User: The target is a UBA domain-containing protein from Adineta steineri, possibly just one domain of it: MSMSDFYSCYQKTGQTFIEWKAELCEKMHHCGFTSSVHANKPREHALRDIYVMGIKSPKICQALLKEQNPDLETAEKIIQHD

The starting design is an 88-residue minibinder: MRLRLPGANAVDTPDGITVYALVVLFDDDDNVLTSRIIAVTLPEPARPDGVTTETVEARLPNGTRVRLVAEFDARERGVRLRTYRLPN

A model of the two together, with the target as the first chain:
Amino acid sequence: MSMSDFYSCYQKTGQTFIEWKAELCEKMHHCGFTSSVHANKPREHALRDIYVMGIKSPKICQALLKEQNPDLETAEKIIQHD
Amino acid sequence: MRLRLPGANAVDTPDGITVYALVVLFDDDDNVLTSRIIAVTLPEPARPDGVTTETVEARLPNGTRVRLVAEFDARERGVRLRTYRLPN
């Protein structure tokens, strides 16, 4: 349930990035992520992925895709630069 | 372990329609194990009412093999996606 809410939480019309990020972080709080020592930053990985899939602006989406696996910091800089 | 495809995006490119699909692998307790965005480009059909299909195999970061099947229908301008785990 909670995981479905997170991965379906796309940016809404009129929703700012800051508002959207806050909603995503709230939903992520209720999600389970593996505690395996072999997993590399699964929460950051998930957040970056949903930014790419759910960002409303097609321009920003294309910019994110051009970065070829940006880390979270880079993805957020791209989103906020525009 | 369960494989899910919660979302995808499609972009027009000079080579056709490129689909970016998010594939997520969950453990038996519904915790996220890993995920990957997989890209596949579907060539523009020769006819304006045609259909193209492409299949891509990829590995998730934990080594799990997956197959993504994408179908683009030019008349409806729609993409259908299916994903499968493959034996290692």
């Amino acid at each position: 349930m909670s995981m479905s809410d997170f991965y379906s939480c796309y940016q809404k019309t009129g929703q700012t990035f800051i508002e959207w990020k806050a909603e995503l972080c709230e939903k992520m709080h209720h999600c389970g992520f593996t505690s395996s020592v072999h997993a590399n930053k699964p929460r950051e990985h998930a957040l970056r992925d949903i930014y790419v899939m759910g960002i409303k602006s097609p321009k920003i989406c294309q910019a994110l895709l051009k970065e070829q696996n940006p880390d979270l910091e880079t993805a957020e800089k791209i989103i906020q630069h525009d | 372990m369960r494989l899910r495809l919660p979302g995808a995006n499609a972009v027009d490119t000079p080579d056709g329609i490129t689909v970016y699909a998010l594939v997520v692998l969950f453990d038996d307790d519904d915790n996220v194990l890993t995920s990957r965005i997989i890209a596949v480009t579907l060539p523009e059909p020769a006819r304006p009412d045609g259909v193209t299909t492409e299949t891509v195999e990829a590995r998730l970061p934990n080594g799990t093999r997956v197959r993504l099947v994408a179908e683009f229908d030019a008349r409806e301008r729609g993409v259908r996606l299916r994903t499968y785990r493959l034996p290692n």

How does it sit on the target?

Expert: It lays three strands against a largely helical surface. Binder Pro6, Leu22, Val24, Phe26 and Val32 gather around target Tyr7, while binder Leu22 and Ile37 meet target Asp49 and Met53. Binder Val32 makes backbone hydrogen bonds with target loop residues Gly32 and Thr34, and binder Ser35 hydrogen-bonds to target Asp49. All structures here are computed, and outcomes come from comparing modelled interfaces, not from measurement.

User: What does Pro6→Val do?

Expert: Pro6, in the binder's first strand, rests against target Tyr7. The variant is predicted to bind better and becomes the working design. Valine keeps that contact, and binder Tyr20 gains target Met53 and Cys61. Valine probably suits the strand better, since proline restricts the backbone and lacks an amide hydrogen.

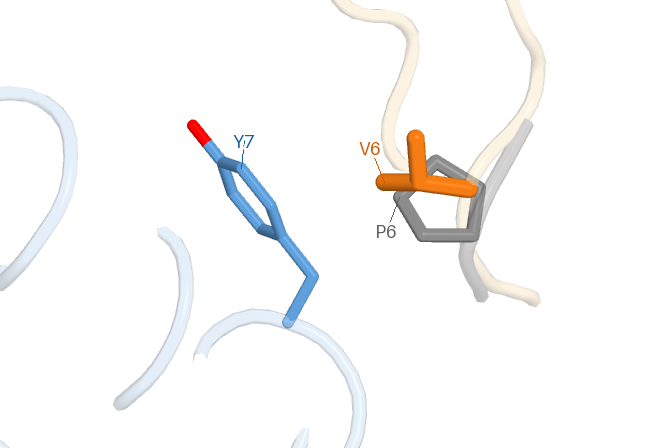
Pro6→Val beside target Tyr7, with the old side chain gray, the new one orange and target residues blue. These views use one predicted model apiece and draw its polar contacts as dashes; the description keeps to bonds found in a majority of the models.

User: And Ile37→Leu?

Expert: Ile37, in the third strand, touches target Asp49, Val52 and Met53. The predicted loss is large, so isoleucine stays. Leucine lets go of Asp49, and binder Asn9 loses its hydrogen bond to the target Met53 backbone. Moving the side chain's branch point may spoil the fit.

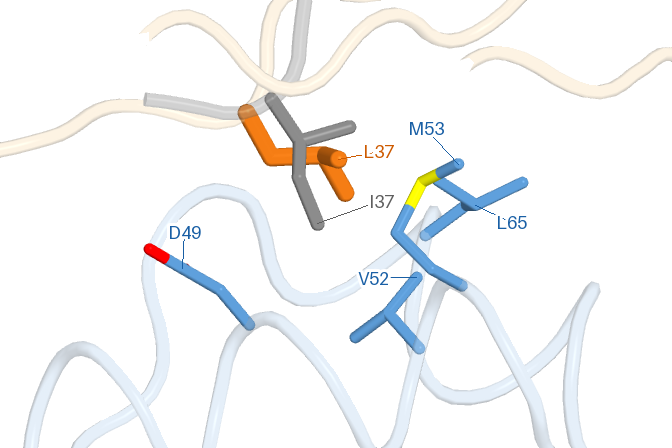
Ile37→Leu with target Asp49, Val52, Met53 and Leu65.

User: What about Tyr20→Trp?

Expert: Tyr20, in the second strand, lies against target Met53, Cys61 and Leu65. This variant is predicted to bind far worse and is dropped. Tryptophan reaches the same residues, while binder Asn31 loses target Phe33. The larger ring may nudge the sheet out of place, though the contacts explain little.

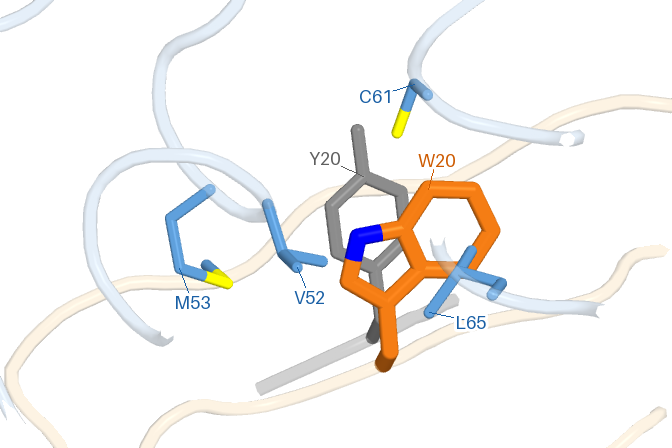
Tyr20→Trp with target Val52, Met53, Cys61 and Leu65.

User: How does Val32→Pro + Pro61→Lys fare?

Expert: Besides its backbone bonds, third-strand Val32 touches target Met3, Tyr7 and Phe33. Pro61, in a binder loop, has no consistent partner. The pair brings a large predicted loss and is discarded. The binder can no longer be placed reliably. Proline cannot donate a backbone hydrogen bond, which could break the pairing with the target loop, but neither substitution is isolated.

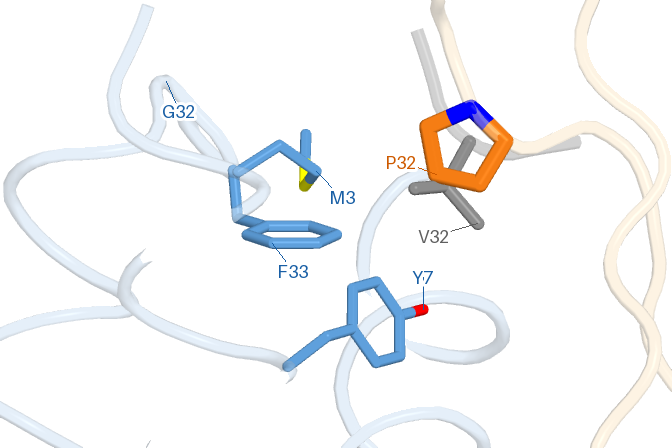
Val32→Pro with target Met3, Tyr7, Gly32 and Phe33.

User: What happens with Asn31→Thr?

Expert: Asn31, in the third strand, sits against target Gly32 and Phe33. Predicted binding is about the same, and the working design keeps asparagine. Threonine holds both contacts and adds target Thr34, apparently to little effect.

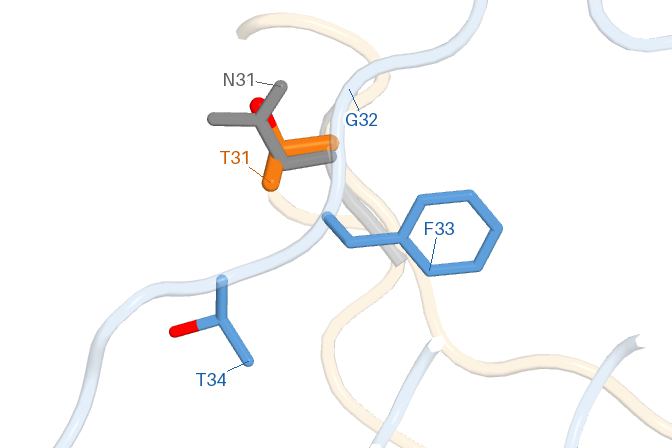
Asn31→Thr with target Gly32, Phe33 and Thr34.

User: And Val24→Ile?

Expert: Val24, in the second strand, meets target Tyr7. The variant is predicted to bind much worse, so valine remains. Isoleucine still touches Tyr7, and binder Ser35 gains a hydrogen bond to target His45. However, binder Val32 loses Tyr7, and binder Asn9 loses its bond to target Met53. The extra carbon may crowd the cluster around the tyrosine.

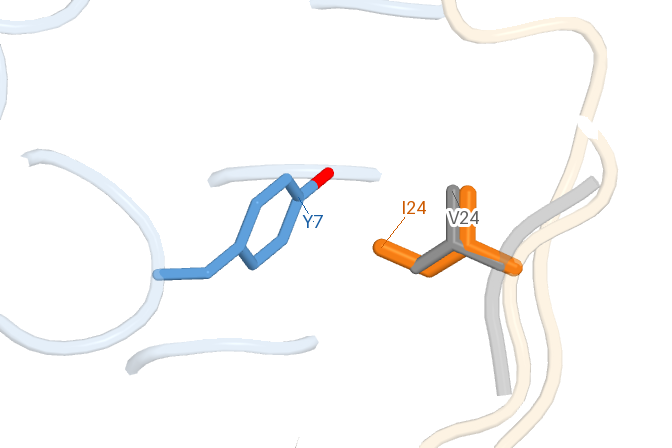
Val24→Ile beside target Tyr7.

User: What comes of Asn9→Val + Gly16→Ala?

Expert: First-strand Asn9 hydrogen-bonds to the backbone of target Met53, while second-strand Gly16 has no lasting target contact. Together the substitutions give a predicted gain, and both are carried forward. Val9 lies against Met53, and Ala16 stays out of the interface. Binder Tyr20 loses target Met53 and Cys61, and binder Val32 loses target Tyr7. Hydrophobic contact or steadier strands could be responsible, but the credit cannot be divided.

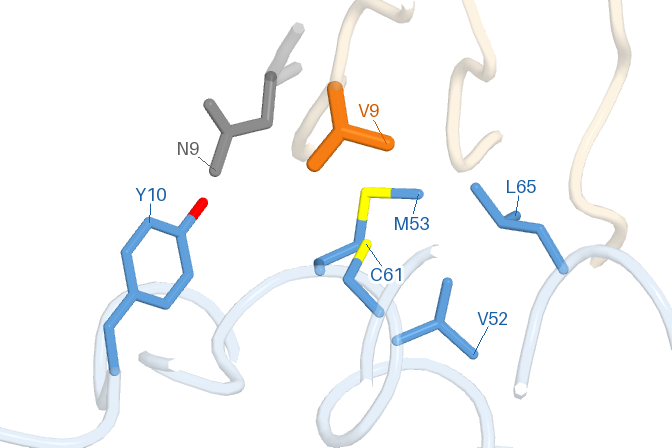
Asn9→Val with target Tyr10, Val52, Met53, Cys61 and Leu65.

User: What about Val11→Asn + Phe26→Asp?

Expert: Val11, in the first strand, touches target Gln62, and Phe26, in the second, touches target Met3. A large predicted loss rules the pair out. No dependable arrangement of the complex emerges. Both substitutions replace hydrophobic side chains with polar ones less suited to strands, so either could contribute.

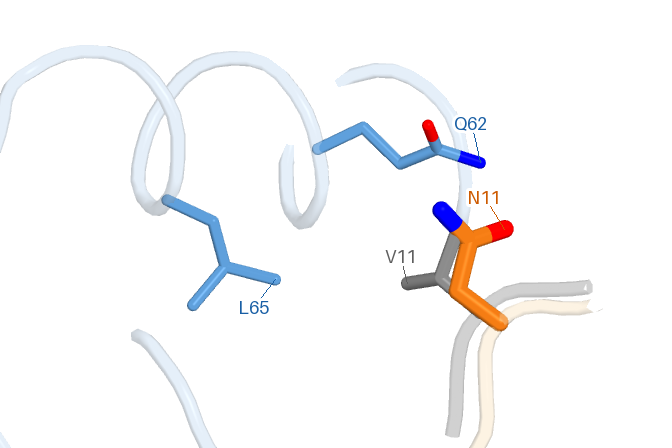
Val11→Asn with target Gln62 and Leu65, the variant overlaid on the earlier design's pose.

User: And Phe26→Leu?

Expert: Phe26 has target Met3 as its partner. Predicted binding is essentially unchanged, and phenylalanine stays. Leucine keeps Met3 and binder Arg4 gains it, while binder Val32 loses it and binder Asn31 loses target Phe33. A nonaromatic hydrophobic side chain seems sufficient beside this methionine.

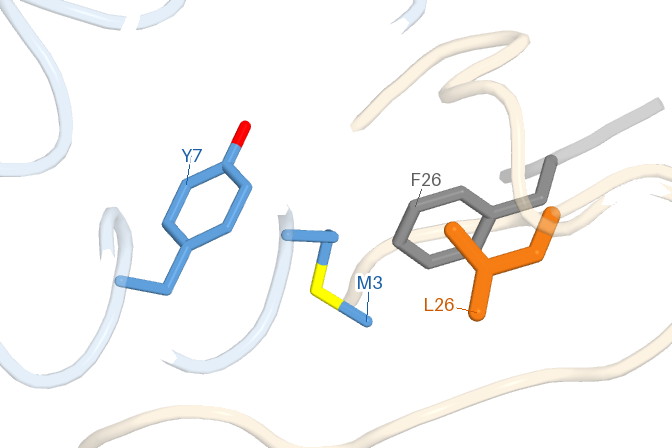
Phe26→Leu with target Met3 and Tyr7.

User: What does Leu22→Val do?

Expert: Leu22, in the second strand, reaches target Tyr7, Asp49 and Met53. The variant is predicted to bind better and becomes the working design. Val22 gives up Tyr7 but keeps the other two. Binder Val6 gains target Met53, binder Val9 moves from Met53 to target Val52, and binder Asp27 forms a hydrogen bond to target Thr34. Binder Ile37 leaves Asp49 and Met53. The shorter, strand-favoring side chain may let the sheet settle more comfortably.

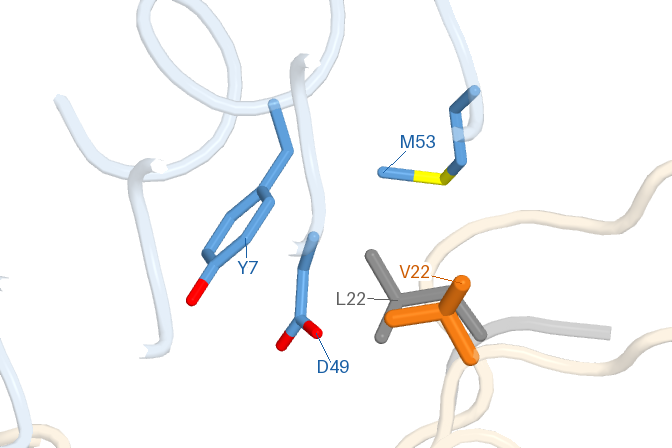
Leu22→Val with target Tyr7, Asp49 and Met53.

User: How about Tyr20→Gln?

Expert: Binder Tyr20 now rests on target Leu65. The result is a large predicted loss, so tyrosine is retained. Glutamine touches Leu65 and hydrogen-bonds to its backbone. Binder Val9 regains target Met53, while binder Pro61 loses a contact it now has with target Asn40. The new bond probably cannot replace a ring lying against leucine.

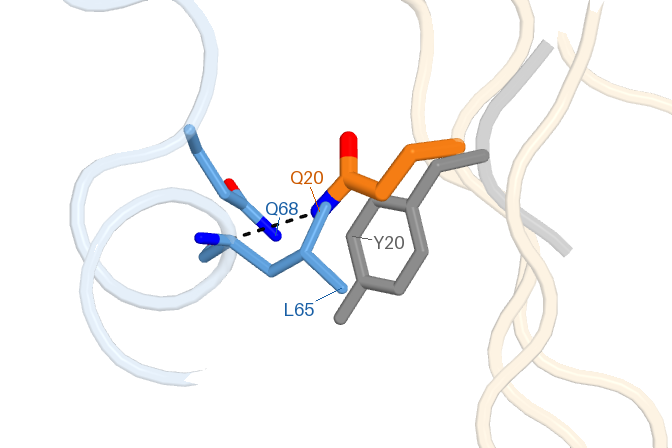
Tyr20→Gln with target Leu65 and Gln68.

User: And Ser35→Arg?

Expert: Ser35, in the third strand, hydrogen-bonds to target Asp49. The variant is predicted to bind far worse and is set aside. The binder adopts a different pose, with arginine bonding to the backbone of target Val52 and Met53 and touching Met53 and Cys61. Although arginine can pair with aspartate, it is probably too long for the space serine occupies.

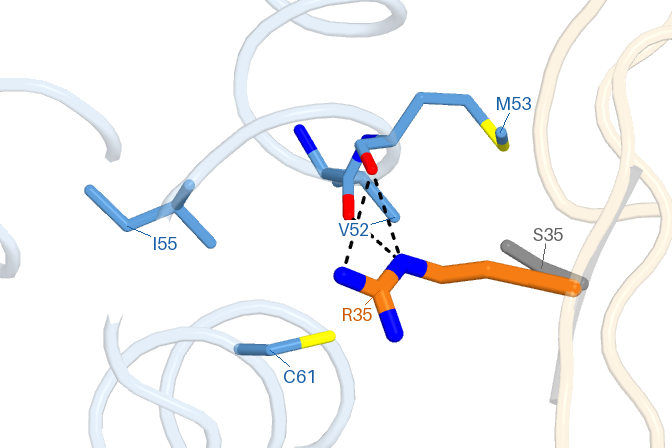
Ser35→Arg with target Val52, Met53, Ile55 and Cys61, the old binder overlaid on the new pose.

User: What happens with Leu33→Glu + Pro61→Arg?

Expert: Third-strand Leu33 only grazes target Thr34 and Pro42, and binder Pro61 meets target Asn40. Predicted binding falls sharply, and neither substitution is kept. Glu33 touches and hydrogen-bonds to Thr34, while Arg61 lands near target Lys41. Repulsion between those positive charges is plausible, though the glutamate may carry its own cost.

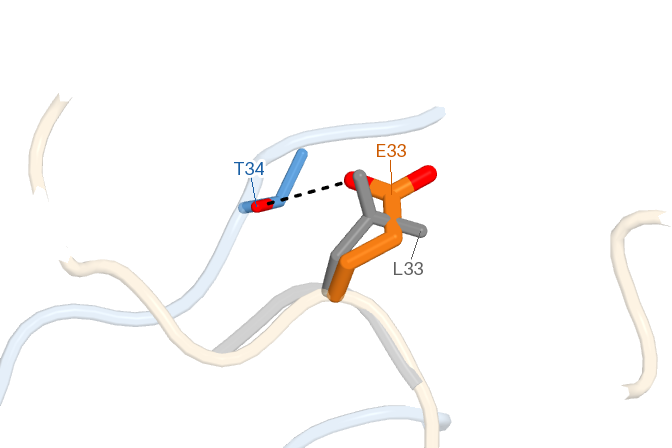
Leu33→Glu beside target Thr34.

User: What about Gly7→Pro?

Expert: Gly7, in the first strand, just brushes target Met53. The predicted loss is large, so glycine stays. With proline, the binder's position becomes uncertain. Since the old contact is so light, a distorted strand is a likelier cause than the loss of that contact.

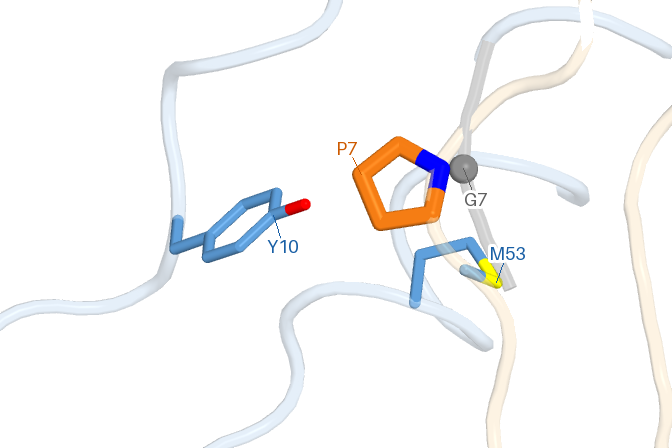
Gly7→Pro with target Tyr10 and Met53.

User: And Asp27→Leu + Pro61→Lys?

Expert: Second-strand Asp27 hydrogen-bonds to target Thr34, and binder Pro61 lies against target Asn40. This pair is predicted to bind much worse and is dropped. Leu27 finds no regular partner, and the binder shifts. Lys61 touches target Met53 and Gly54 and bonds to the target Ile55 backbone. Binder Val23 takes over target Asp49 and Met53 from Val22, binder Val6 loses Met53, and binder Val11 gains target Cys61. Either substitution could have removed an anchor.

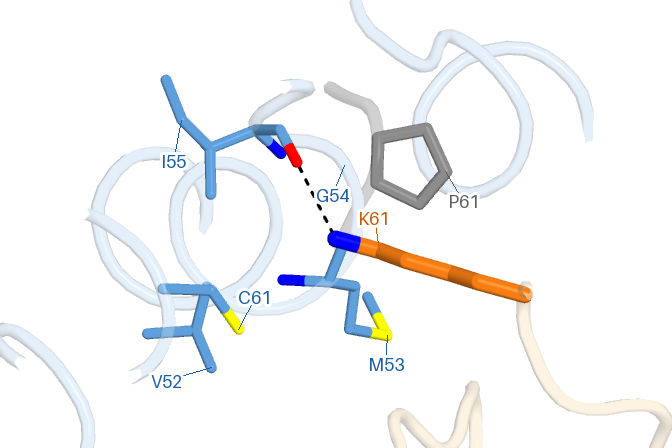
Pro61→Lys with target Val52, Met53, Gly54, Ile55 and Cys61, the old binder overlaid on the new pose.

User: How does Val11→Ile + Tyr20→Phe fare?

Expert: Both binder residues meet target Leu65, Val11 only faintly. There is no appreciable predicted change, and the working design stands. Ile11 and Phe20 both sit against Leu65. The tyrosine hydroxyl looks dispensable, although the two substitutions could offset each other.

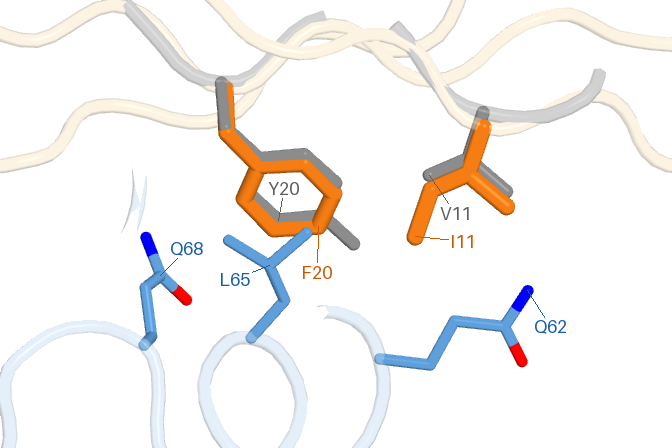
Val11→Ile + Tyr20→Phe with target Gln62, Leu65 and Gln68.

User: What does Ile37→Leu do in the present working design?

Expert: Binder Ile37 now touches target Arg48, Val52 and Asn69, and its backbone hydrogen-bonds to Asn69. Again the predicted loss is large, and isoleucine is kept. This time the binder has no reliable placement. Losses in both settings suggest that the position needs isoleucine's shape, branched next to the backbone, as well as its hydrophobicity.

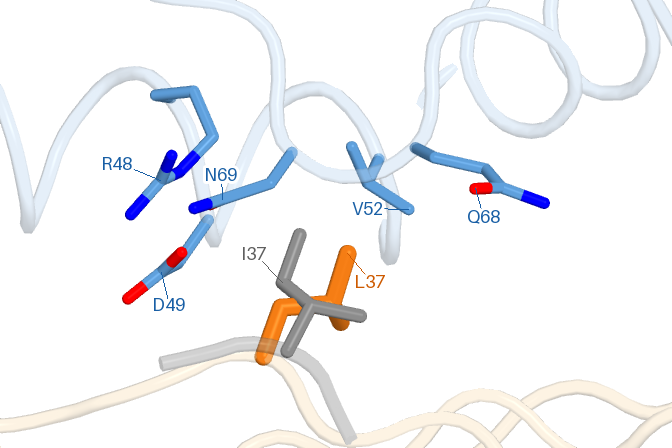
Ile37→Leu with target Arg48, Asp49, Val52, Gln68 and Asn69.

User: And Tyr20→Leu + Asn31→Arg?

Expert: Binder Tyr20 contacts target Leu65, and binder Asn31 contacts target Gly32 and Phe33. The variant is predicted to bind far worse and is not adopted. Those contacts persist, and Leu20 adds target Gln68. Binder Val11 gains Leu65 and binder Pro61 gains target His45, while binder Val9 loses target Val52. Losing the ring would fit the other results at position 20, but the contacts give no clear cause, and arginine may contribute.

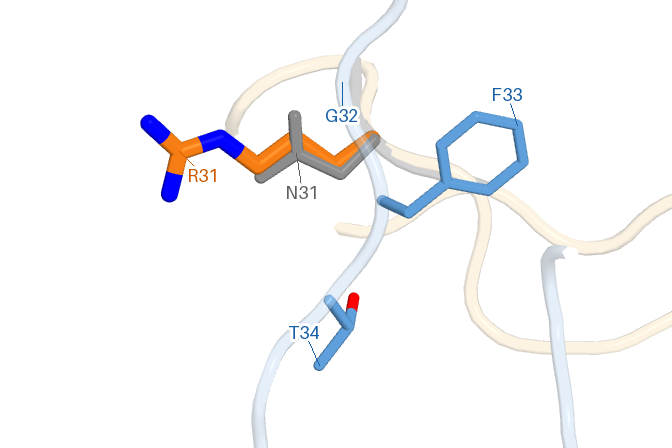
Asn31→Arg with target Gly32, Phe33 and Thr34.

User: Which design comes out best overall?

Expert: The one carrying Pro6→Val + Asn9→Val + Gly16→Ala + Leu22→Val, which has a confidently modelled interface and is predicted to bind far better than the start: MRLRLVGAVAVDTPDAITVYAVVVLFDDDDNVLTSRIIAVTLPEPARPDGVTTETVEARLPNGTRVRLVAEFDARERGVRLRTYRLPN

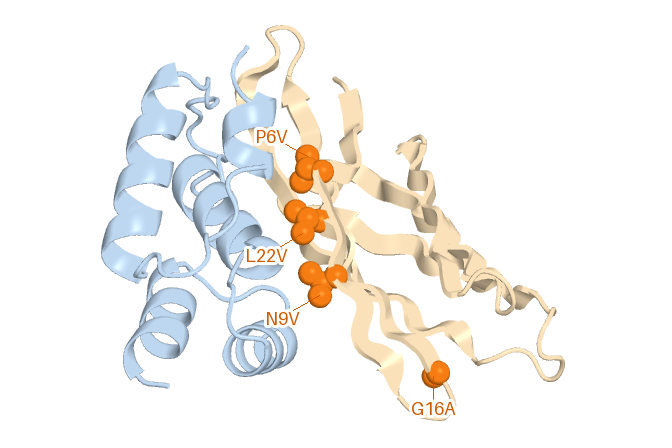
The final complex, with the target pale blue, the binder pale orange and side chains that differ from the start as orange spheres.

User: What does this target want from a binder?

Expert: The predictions favor a sheet of compact, beta-branched hydrophobic residues over target Tyr7, Val52 and Met53, with valines at binder positions 6, 9, 22 and 24 and isoleucine at 37. They also favor a single aromatic ring at binder position 20 against target Leu65, and phenylalanine or leucine at 26 against target Met3.

Around this patch, the best model pairs the backbone of binder Val32 with target Gly32 and Thr34, beside binder position 31, where asparagine or threonine serves. Short polar side chains add hydrogen bonds, from binder Asp27 to target Thr34 and from binder Ser35 to target Asp49.

The predictions disfavor proline in the contacting strands, extra bulk at binder positions 22, 24 and 35, leucine at 37, and tryptophan or glutamine at 20. A positive charge at binder position 61 is also suspect, though it appears only alongside other substitutions. Overall, they favor side chains that fit closely over ones that merely add a contact or hydrogen bond.